The target is a SnoaL-like domain-containing protein from Gammaproteobacteria. Its binding site spans several strands, their neighboring loops and a helix, mixing hydrophobic side chains with charged ones.

Target sequence: MDDLPTLIRRLTDLEAIRDLVRRYAHYVWQGQALNAVDLFAVDGLMDMGPDGVIKGRQNLRAIYAEKVGGDLLLHPFVHNHVIDYGPDDCGDVVEAAGTCYLDLRCVRDGQSLMGSGYYQDVYVREQGVWKFRSRKLNMCYLAKPVDGWL

The starting binder was an antibody Fv: VH: EVQLVESGAEVKKPGASVKVSCKASGYTTTIPAIHWVRQAPGQRLEWMGWILSLWGWTKYSQKFQDRVTITRDTSASTAYMELSSLRSEDTAIYYCARIRQSYIERGGNLYLYYEAYWGQGTLVTVSS VL: QSALTQPASVSGSPGQSITISCTGTSSEVFGDTDLSWFQQHPGKAPKLMLYDDSNRPSGVSSRFSGSKSGNTASLTISGLQAEDEADYYCSSEPGPLELVFGGGTKLTVL

A model of the two together, with the target as the first chain:
């Protein structure tokens, strides 16, 4: 049986987690990649698939500070965000998981590209704030519009 | 599995440039992140730089940053390392390598691991 | 320029255990990095033996073990065999997207 404070906590946590992935996409869209990095926990990580894993907020900041905000144009659209929040019947929830689907419009090497993929996320509550503990990008396709999707 | 195949040996004169290719196989759509490492005869391994394939982000060692350019062609699953203004001390074997941290979710836990694959090496000889 | 120092050579007899050291210039920076070890036989590309200080990739013998404390990491080979004769390099990531190799250690099996 859920009492009202527990339901409010659950709804508030779910909304914070949804806002986390939306703000990441927002910061990337705006060329504010360092603000996107601040959404990671101190020991958080980003798995870029074939490009490997970047461990730690400081390492992410170093890479993003050097590489983002220049000529790279990324317009991610996030949607169909599935969150596994719980357990529902136990104390404070401090970790959650989710899948966040992604469509992407970008320019890479002077080429306009379109793609789709998804993030496999783990979220953690760090000092009262929900953060990415980990985020894995699975780019399912990324191609020129003229080339189609297969 | 993953294989990295480099272009053949080259002989160059001082002042020239060399461009070594590294073709990756075993991937579905793009090349992985690629490190470039060289080894002069009887000397230590020396990291030159790498490229993250998705966005073409590069990082070069301070020693080579003025002379090295690392690129990739995602449609050809190939990375390239170009070293300019060659000197005799640039005579070395040039390796491409995939060194990748990854993780697997198993039983609700995240396990971090490494993969490391090396090309066969490309001998570049710089002589007058 | 390497910030990682290794002995130039080390030797042992079959069946012995030997240790190869790898020393960084700063225990603060060295303690925060992940350390890897590579084995290289003559004329061949390096092979990863250990990563993240002490983890073995699949297919690497349990005779190879590693540790790191302060500004020193160690590769230990127990039950030394003739095929272990090779050059051994430690490697660290002092910053993101950067890789540094030690000077290498030639292991001779007598």
């Amino acid at each position: 049986m859920d009492d009202l404070p527990t339901l409010i906590r659950r709804l508030t946590d779910l909304e914070a987690i949804r806002d986390l992935v939306r703000r990441y996409a927002h910061y990337v869209w705006q060329g504010q990649a360092l603000n996107a990095v601040d959404l990671f926990a101190v020991d958080g990580l980003m798995d870029m698939g074939p490009d490997g894993v970047i461990k730690g907020r400081q390492n992410l900041r170093a890479i993003y500070a050097e590489k983002v905000g220049g000529d790279l144009l990324l317009h991610p659209f996030v949607h169909n965000h599935v969150i596994d929040y719980g357990p529902d019947d136990c104390g404070d929830v401090v970790e959650a998981a989710g899948t966040c689907y992604l469509d992407l419009r970008c320019v890479r090497d002077g080429q306009s590209l379109m793609g789709s993929g998804y993030y496999q996320d783990v979220y953690v509550r760090e000092q009262g704030v929900w953060k990415f503990r980990s985020r894995k990008l699975n780019m399912c396709y990324l191609a020129k519009p003229v080339d189609g999707w297969l | 599995e993953v294989q990295l195949v480099e272009s053949g040996a080259e002989v160059k004169k001082p002042g020239a440039s060399v461009k070594v290719s590294c073709k990756a196989s075993g991937y579905t759509t793009t090349i992985p992140a690629i490190h470039w490492v060289r080894q002069a005869p009887g000397q230590r391994l020396e990291w030159m730089g790498w490229i993250l394939s998705l966005w073409g982000w590069t990082k070069y060692s301070q020693k080579f940053q003025d002379r090295v350019t690392i690129t990739r062609d995602t449609s050809a699953s190939t990375a390239y390392m170009e070293l300019s203004s060659l000197r005799s001390e640039d005579t070395a074997i040039y390796y491409c390598a995939r060194i990748r941290q990854s993780y697997i979710e198993r039983g609700g836990n995240l396990y971090l691991y490494y993969e490391a694959y090396w090309g066969q090496g490309t001998l570049v000889t710089v002589s007058s | 320029q390497s910030a990682l120092t290794q002995p130039a050579s080390v030797s042992g007899s079959p069946g012995q255990s030997i240790t190869i050291s790898c020393t960084g210039t700063s225990s603060e920076v060295f303690g925060d990095t992940d350390l890897s070890w590579f084995q290289q036989h003559p004329g061949k590309a390096p092979k990863l033996m250990l990563y993240d200080d002490s983890n073995r990739p699949s297919g690497v013998s349990s005779r190879f073990s590693g540790s790191k404390s302060g500004n020193t990491a160690s590769l230990t080979i127990s039950g030394l065999q003739a095929e272990d004769e090779a050059d051994y390099y430690c490697s660290s990531e002092p910053g993101p997207l950067e890789l540094v190799f030690g000077g290498g250690t030639k292991l001779t099996v007598l």

All structures and binding effects here are model predictions, so experiments might show something different. Residues are numbered sequentially along each chain, not by an antibody scheme.

At the start, heavy-chain loops CDR-H1 and CDR-H2 gathered around target Pro50 and Asp51, while CDR-H3 lay beside target Val53. Light-chain CDR-L3 rested against the helix carrying target Ile63.

The first trial combined heavy-chain S53L with light-chain P96N. The serine's backbone had hydrogen-bonded to target Asp51, and the proline had touched target Asn59, Ala62 and Ile63. Predicted engagement of the target waned sharply, so the starting design remained the baseline. No reliable bound structure emerged. Leucine may have crowded CDR-H2, but neither substitution was tested alone.

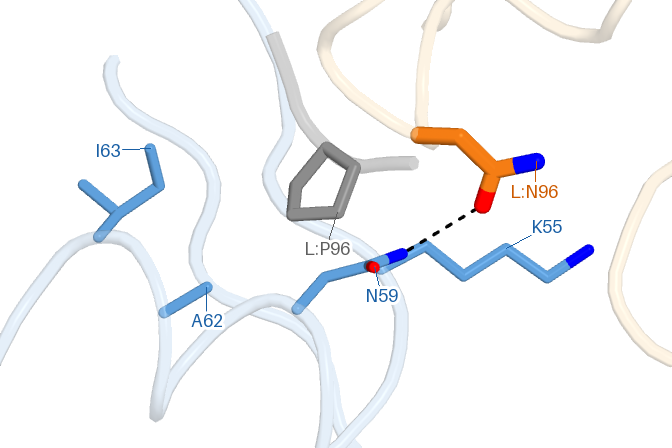
Light-chain P96N beside target Lys55, Asn59, Ala62 and Ile63, with the old side chain gray, the new one orange and target residues blue. In every panel, a dashed line is a polar contact in that particular model; the text goes by what most predictions agree on, which may be fewer bonds.

Trial 2 made heavy-chain L52M in CDR-H2, where leucine lay against target Asp51. The variant was predicted to engage the target more strongly than the baseline did, and replaced it. Methionine kept that contact and also reached target Met48, although light-chain Pro96 left target Ala62. The longer, unbranched side chain probably fitted this surface more easily.

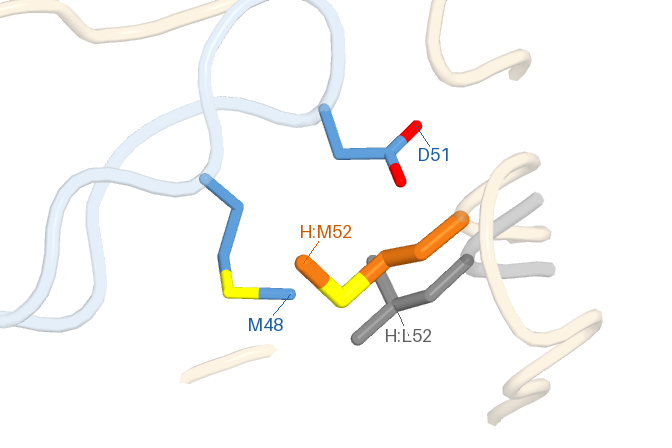
Heavy-chain L52M with target Met48 and Asp51.

Next came heavy-chain G107D, at a CDR-H3 position with no lasting target contact. Modelled binding stayed about level, and glycine was retained. Aspartate found no steady partner either, so its charge was presumably too remote to matter.

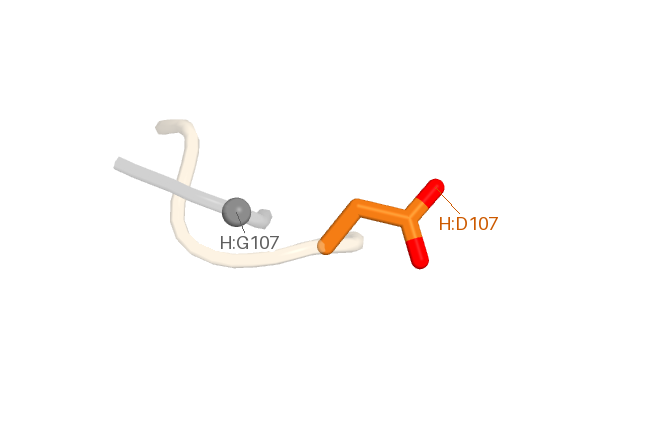
Heavy-chain G107D, with no target residue near enough to draw.

Trial 4 combined heavy-chain T30S, S53M and Q101D. The threonine had grazed target Pro50, the serine had bonded to target Asp51, and the glutamine had brushed target Gly52 and Val53. Predicted engagement waned steeply, and all three were discarded. The complex could not be modelled confidently. As in the first trial, a large hydrophobic residue had replaced heavy-chain Ser53, which suggested, without proving, that this position needed to stay small or polar.

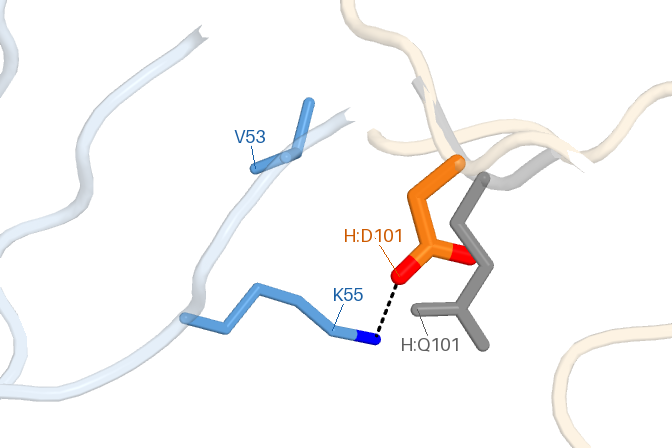
Heavy-chain Q101D beside target Val53 and Lys55.

Trial 5 tested heavy-chain W55F. This CDR-H2 tryptophan had nestled among target Leu72, Leu74, Leu104, Cys106, Arg108 and Leu142. The variant engaged the target less strongly than the baseline in the prediction, and was dropped. Phenylalanine kept the leucines and added target Met48 but lost Cys106 and Arg108, while heavy-chain Arg72 lost its salt bridge to target Asp109. In this version of the binder, the smaller ring may have unsettled the surrounding fit.

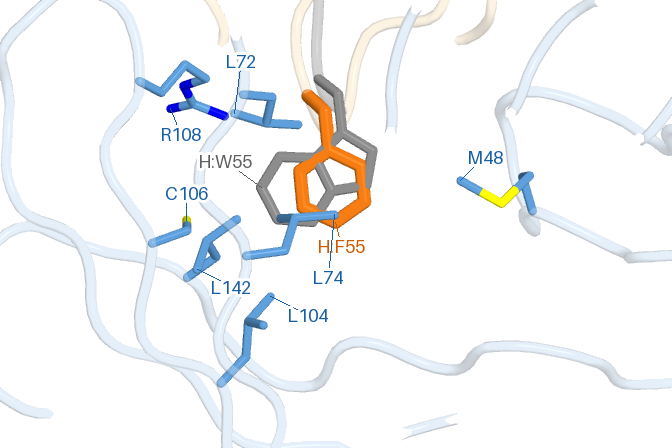
Heavy-chain W55F among target Met48, Leu72, Leu74, Leu104, Cys106, Arg108 and Leu142.

Trial 6 introduced heavy-chain A33L in CDR-H1. Alanine had shared a backbone hydrogen bond with target Pro50 and touched Asp51. Computed binding held roughly level, leaving the baseline unchanged. Leucine preserved both interactions, plausibly because a backbone bond can survive a change of side chain.

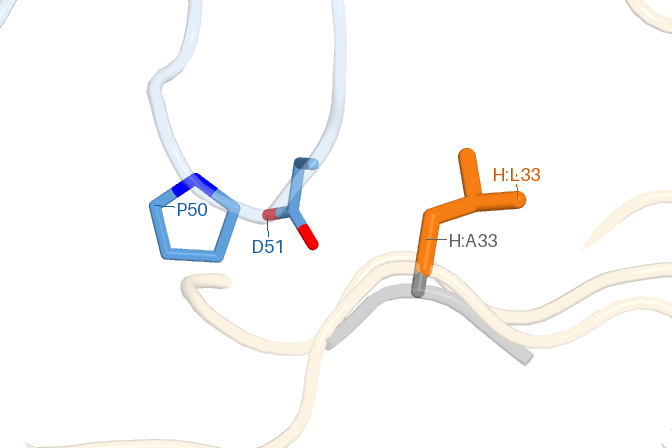
Heavy-chain A33L with target Pro50 and Asp51.

Trial 7 grouped heavy-chain L54Y, R100I and E105T. The leucine's backbone had bonded to target Asp51 and Arg108, the arginine had bonded to target Gly49 and touched Gly52, and the glutamate had skimmed target Val122. Predicted engagement persisted essentially unchanged, and none was kept. Tyrosine added packing against target Met139 and Leu142, threonine settled onto Val122, and isoleucine made no steady contact. Gains and losses may have cancelled.

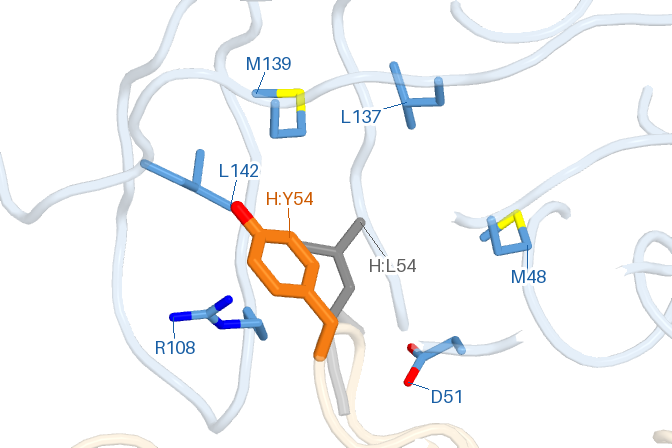
Heavy-chain L54Y near target Asp51, Arg108, Met139 and Leu142.

Trial 8 made heavy-chain L54Y alone, replacing the same leucine beside target Asp51 and Arg108. This variant was expected to engage less strongly than the baseline, so leucine stayed. Tyrosine again reached target Met139 and Leu142, but neighboring heavy-chain Trp55 lost target Leu72, Leu74 and Cys106. The added ring apparently gained contacts at its neighbor's expense, a cost the other substitutions in trial 7 may have offset.

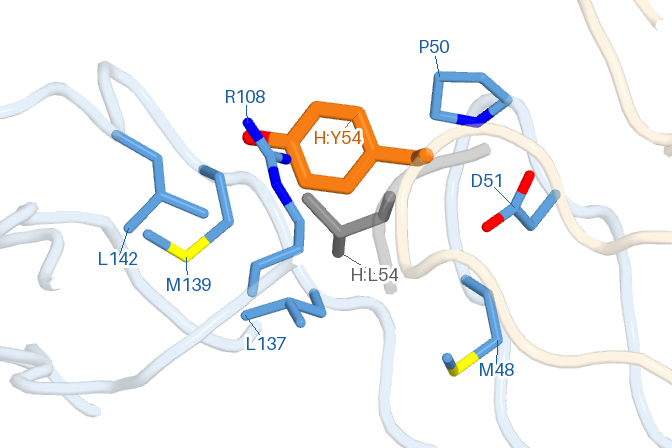
Heavy-chain L54Y with target Met48, Pro50, Asp51, Arg108, Leu137, Met139 and Leu142.

Trial 9 made heavy-chain P32W, where the CDR-H1 proline only brushed target Pro50 and Asp51. Predicted binding dropped, and the substitution was set aside. Tryptophan did pack against Pro50, so the contacts did not explain the loss. Its bulk may have strained the loop.

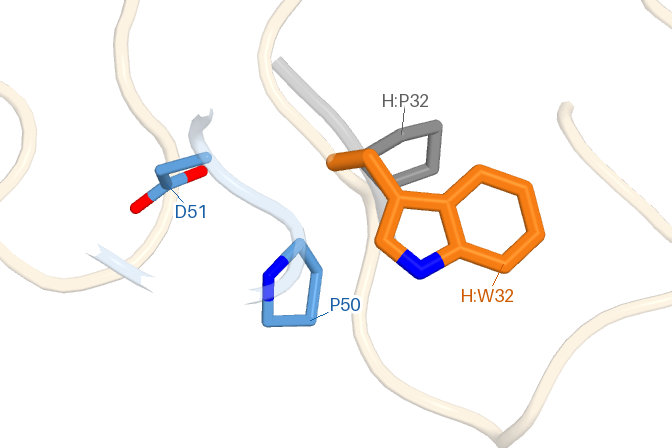
Heavy-chain P32W beside target Pro50 and Asp51.

Trial 10 combined heavy-chain P32G, W55F and Q101D. The proline had grazed target Pro50 and Asp51, the tryptophan had occupied the target's leucine-rich patch, and the glutamine had skimmed target Gly52 and Val53. Modelled engagement intensified, and all three entered the baseline.

Aspartate formed a salt bridge with target Lys55 and a backbone-to-backbone hydrogen bond with Val53. Phenylalanine lay among target Met48, Leu74, Leu104, Leu137 and Leu142. Glycine made only glancing contact, and adjacent heavy-chain Ala33 lost its bond to target Pro50. The new charge pair offered a plausible explanation, as did a more flexible CDR-H1, but no substitution could be credited alone. W55F and Q101D had both appeared in variants predicted to bind worse, so context evidently mattered.

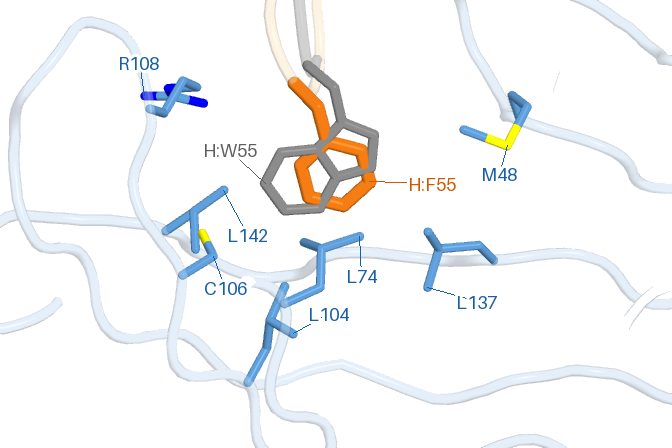
Heavy-chain W55F among target Met48, Leu74, Leu104, Leu137 and Leu142.

Trial 11 joined heavy-chain A33N to light-chain D32E and L97F. The alanine had contacted target Asp51, the aspartate had no steady partner, and the leucine had rested on target Ile63 and Glu66. The variant was predicted to engage less strongly than the baseline and was not kept. Asparagine retained alanine's contacts, glutamate stayed unpaired, and phenylalanine traded target Glu66 for Ile54. Heavy-chain Leu112 also lost target Leu45. The cause was unclear, though burying a polar amide could have been costly.

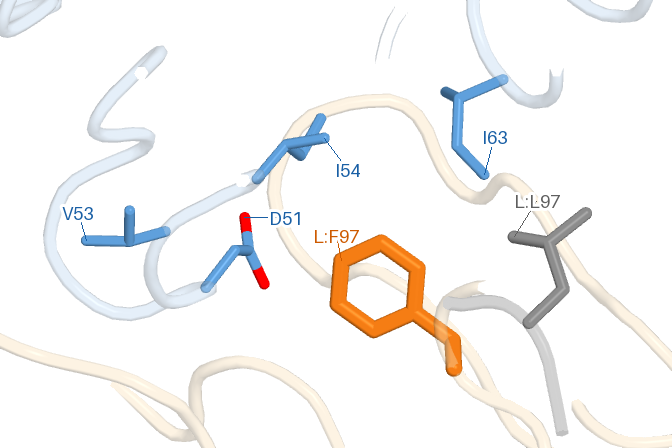
Light-chain L97F near target Asp51, Val53, Ile54 and Ile63, with the old binder overlaid on the new pose.

Trial 12 tested light-chain P96M, where proline now touched target Asn59 and Ala62. Computed binding stayed about level, and proline remained. Methionine contacted target Val53 and Ile54 instead, apparently exchanging the helix for a similarly useful surface.

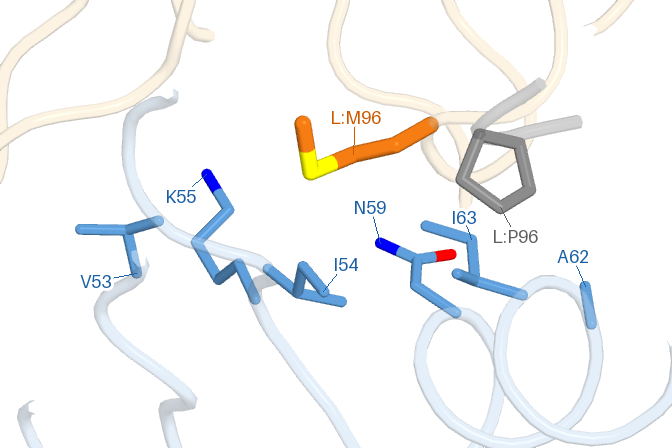
Light-chain P96M with target Val53, Ile54, Asn59 and Ala62.

Trial 13 isolated light-chain L97F, replacing the leucine against target Ile63 and Glu66. Predicted engagement was little changed, and the baseline stood. The ring again met target Ile54 and Ile63, while heavy-chain Leu54 lost its bond to target Arg108. This suggested that trial 11's decline involved its other substitutions or the combination.

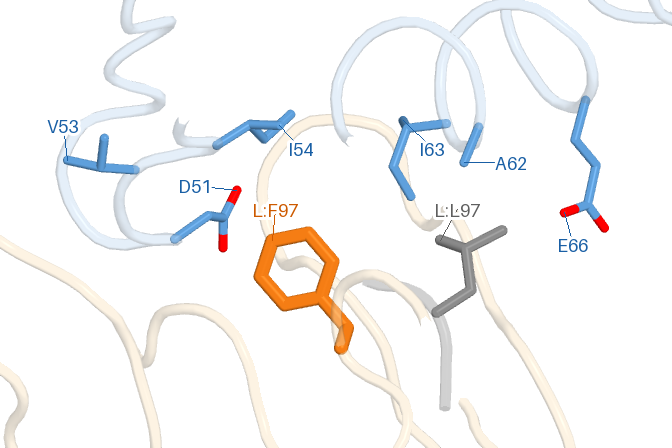
Light-chain L97F beside target Ile54, Ile63 and Glu66.

Trial 14 paired heavy-chain A33L and Y103E. The alanine had touched and hydrogen-bonded to target Asp51, while the CDR-H3 tyrosine had bonded to target Asp47 and lain against it and Val53. In the prediction, this variant engaged the target more strongly than the baseline, and both substitutions were carried forward.

Leucine kept the Asp51 interactions and restored the backbone bond to target Pro50. Glutamate still touched target Asp47 and Val53, despite bringing two negative charges together. Heavy-chain Arg100 and Leu112 gained packing on target Pro50 and Val53, respectively. Leucine may have helped here, unlike in trial 6, because there was now a missing bond to recover, but its effect was not separated from glutamate's.

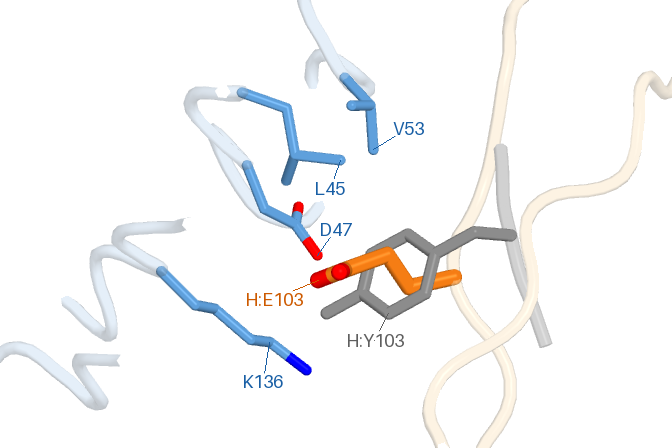
Heavy-chain Y103E with target Leu45, Asp47, Val53 and Lys136.

Trial 15 combined heavy-chain D101L with light-chain P96V. The aspartate had paired with target Lys55 and bonded to Val53, and the proline had touched target Asn59, Ala62 and Ile63. Modelled binding remained about level, and neither was adopted. Leucine kept the backbone bond and packed against Val53, while valine met target Ile54, Asn59 and Ile63. Target Lys55 lost its salt bridges to both heavy-chain Asp101 and light-chain Asp34, so the new hydrophobic packing may have compensated.

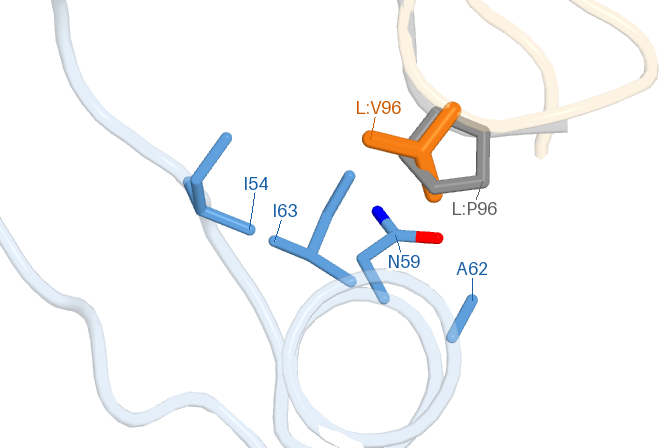
Light-chain P96V beside target Ile54, Asn59, Ala62 and Ile63.

Trial 16 made heavy-chain D101N and E103A, removing one charge paired with target Lys55 and another beside target Asp47 and Val53. Predicted engagement persisted much as before, and the baseline was retained. Asparagine kept the backbone bond to Val53 without the salt bridge, and alanine scarcely reached the target. Losing an attraction may have balanced relieving a repulsion, or neither charge mattered much.

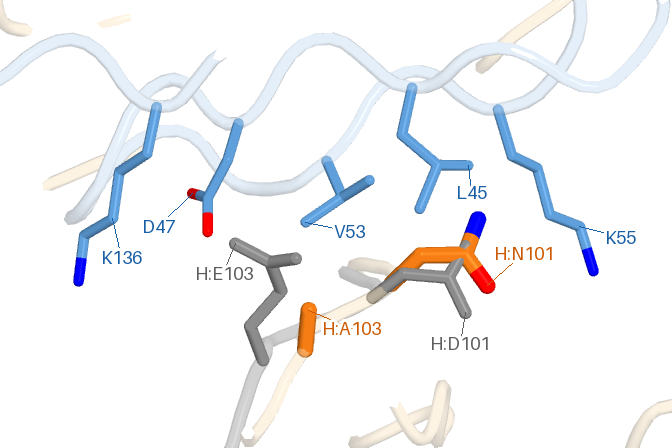
Heavy-chain D101N and E103A with target Leu45, Asp47, Val53, Lys55 and Lys136.

Trial 17 paired heavy-chain M52A and F55D. The methionine had touched target Asp51, and the phenylalanine had sat among target Leu72, Leu74, Leu104 and Leu142. Computed binding dropped, and the pair was rejected. Alanine only grazed Asp51, while aspartate left the leucines, forming a salt bridge with target Lys67 and a backbone bond to Arg108. Heavy-chain Trp57 also lost target Met48 and Leu72. The new polar interactions probably could not repay the lost hydrophobic packing.

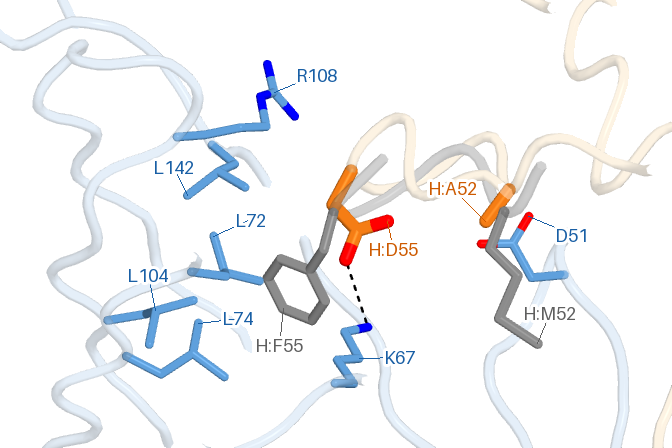
Heavy-chain F55D and M52A with target Asp51, Lys67, Leu72, Leu74, Leu104, Arg108 and Leu142.

The best design overall came from trial 14 and was predicted to bind far better than the start. It carried heavy-chain P32G, A33L, L52M, W55F, Q101D and Y103E, with the light chain unchanged.

Final sequence: VH: EVQLVESGAEVKKPGASVKVSCKASGYTTTIGLIHWVRQAPGQRLEWMGWIMSLFGWTKYSQKFQDRVTITRDTSASTAYMELSSLRSEDTAIYYCARIRDSEIERGGNLYLYYEAYWGQGTLVTVSS VL: QSALTQPASVSGSPGQSITISCTGTSSEVFGDTDLSWFQQHPGKAPKLMLYDDSNRPSGVSSRFSGSKSGNTASLTISGLQAEDEADYYCSSEPGPLELVFGGGTKLTVL

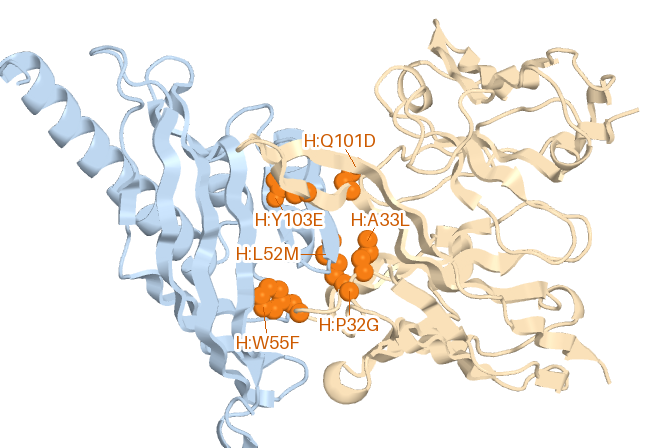
The final complex, with the target pale blue, the binder pale orange and side chains that differ from the start as orange spheres.

For this target, the predictions favored backbone hydrogen bonds surrounded by hydrophobic packing. Heavy-chain Leu33, Ser53, Leu54 and Asp101 supplied backbone bonds to the target's Pro50–Val53 stretch. The favored CDR-H2 had a flexible methionine at 52, an aromatic ring at 55 against the target's leucines, and Trp57 against target Met48, Ile63, Lys67 and Leu72. Phenylalanine at heavy-chain 55 was favored only alongside Gly32 and Asp101.

There was more freedom at heavy-chain 101, where leucine and asparagine variants kept the backbone bond, and at heavy-chain 103. Light-chain 96 and 97 accepted alternative hydrophobic side chains. The predictions argued against tryptophan at heavy-chain 32 and tyrosine alone at 54 and, on evidence from combined substitutions only, against a bulky residue at heavy-chain 53 or stripping the hydrophobic packing from 52 and 55.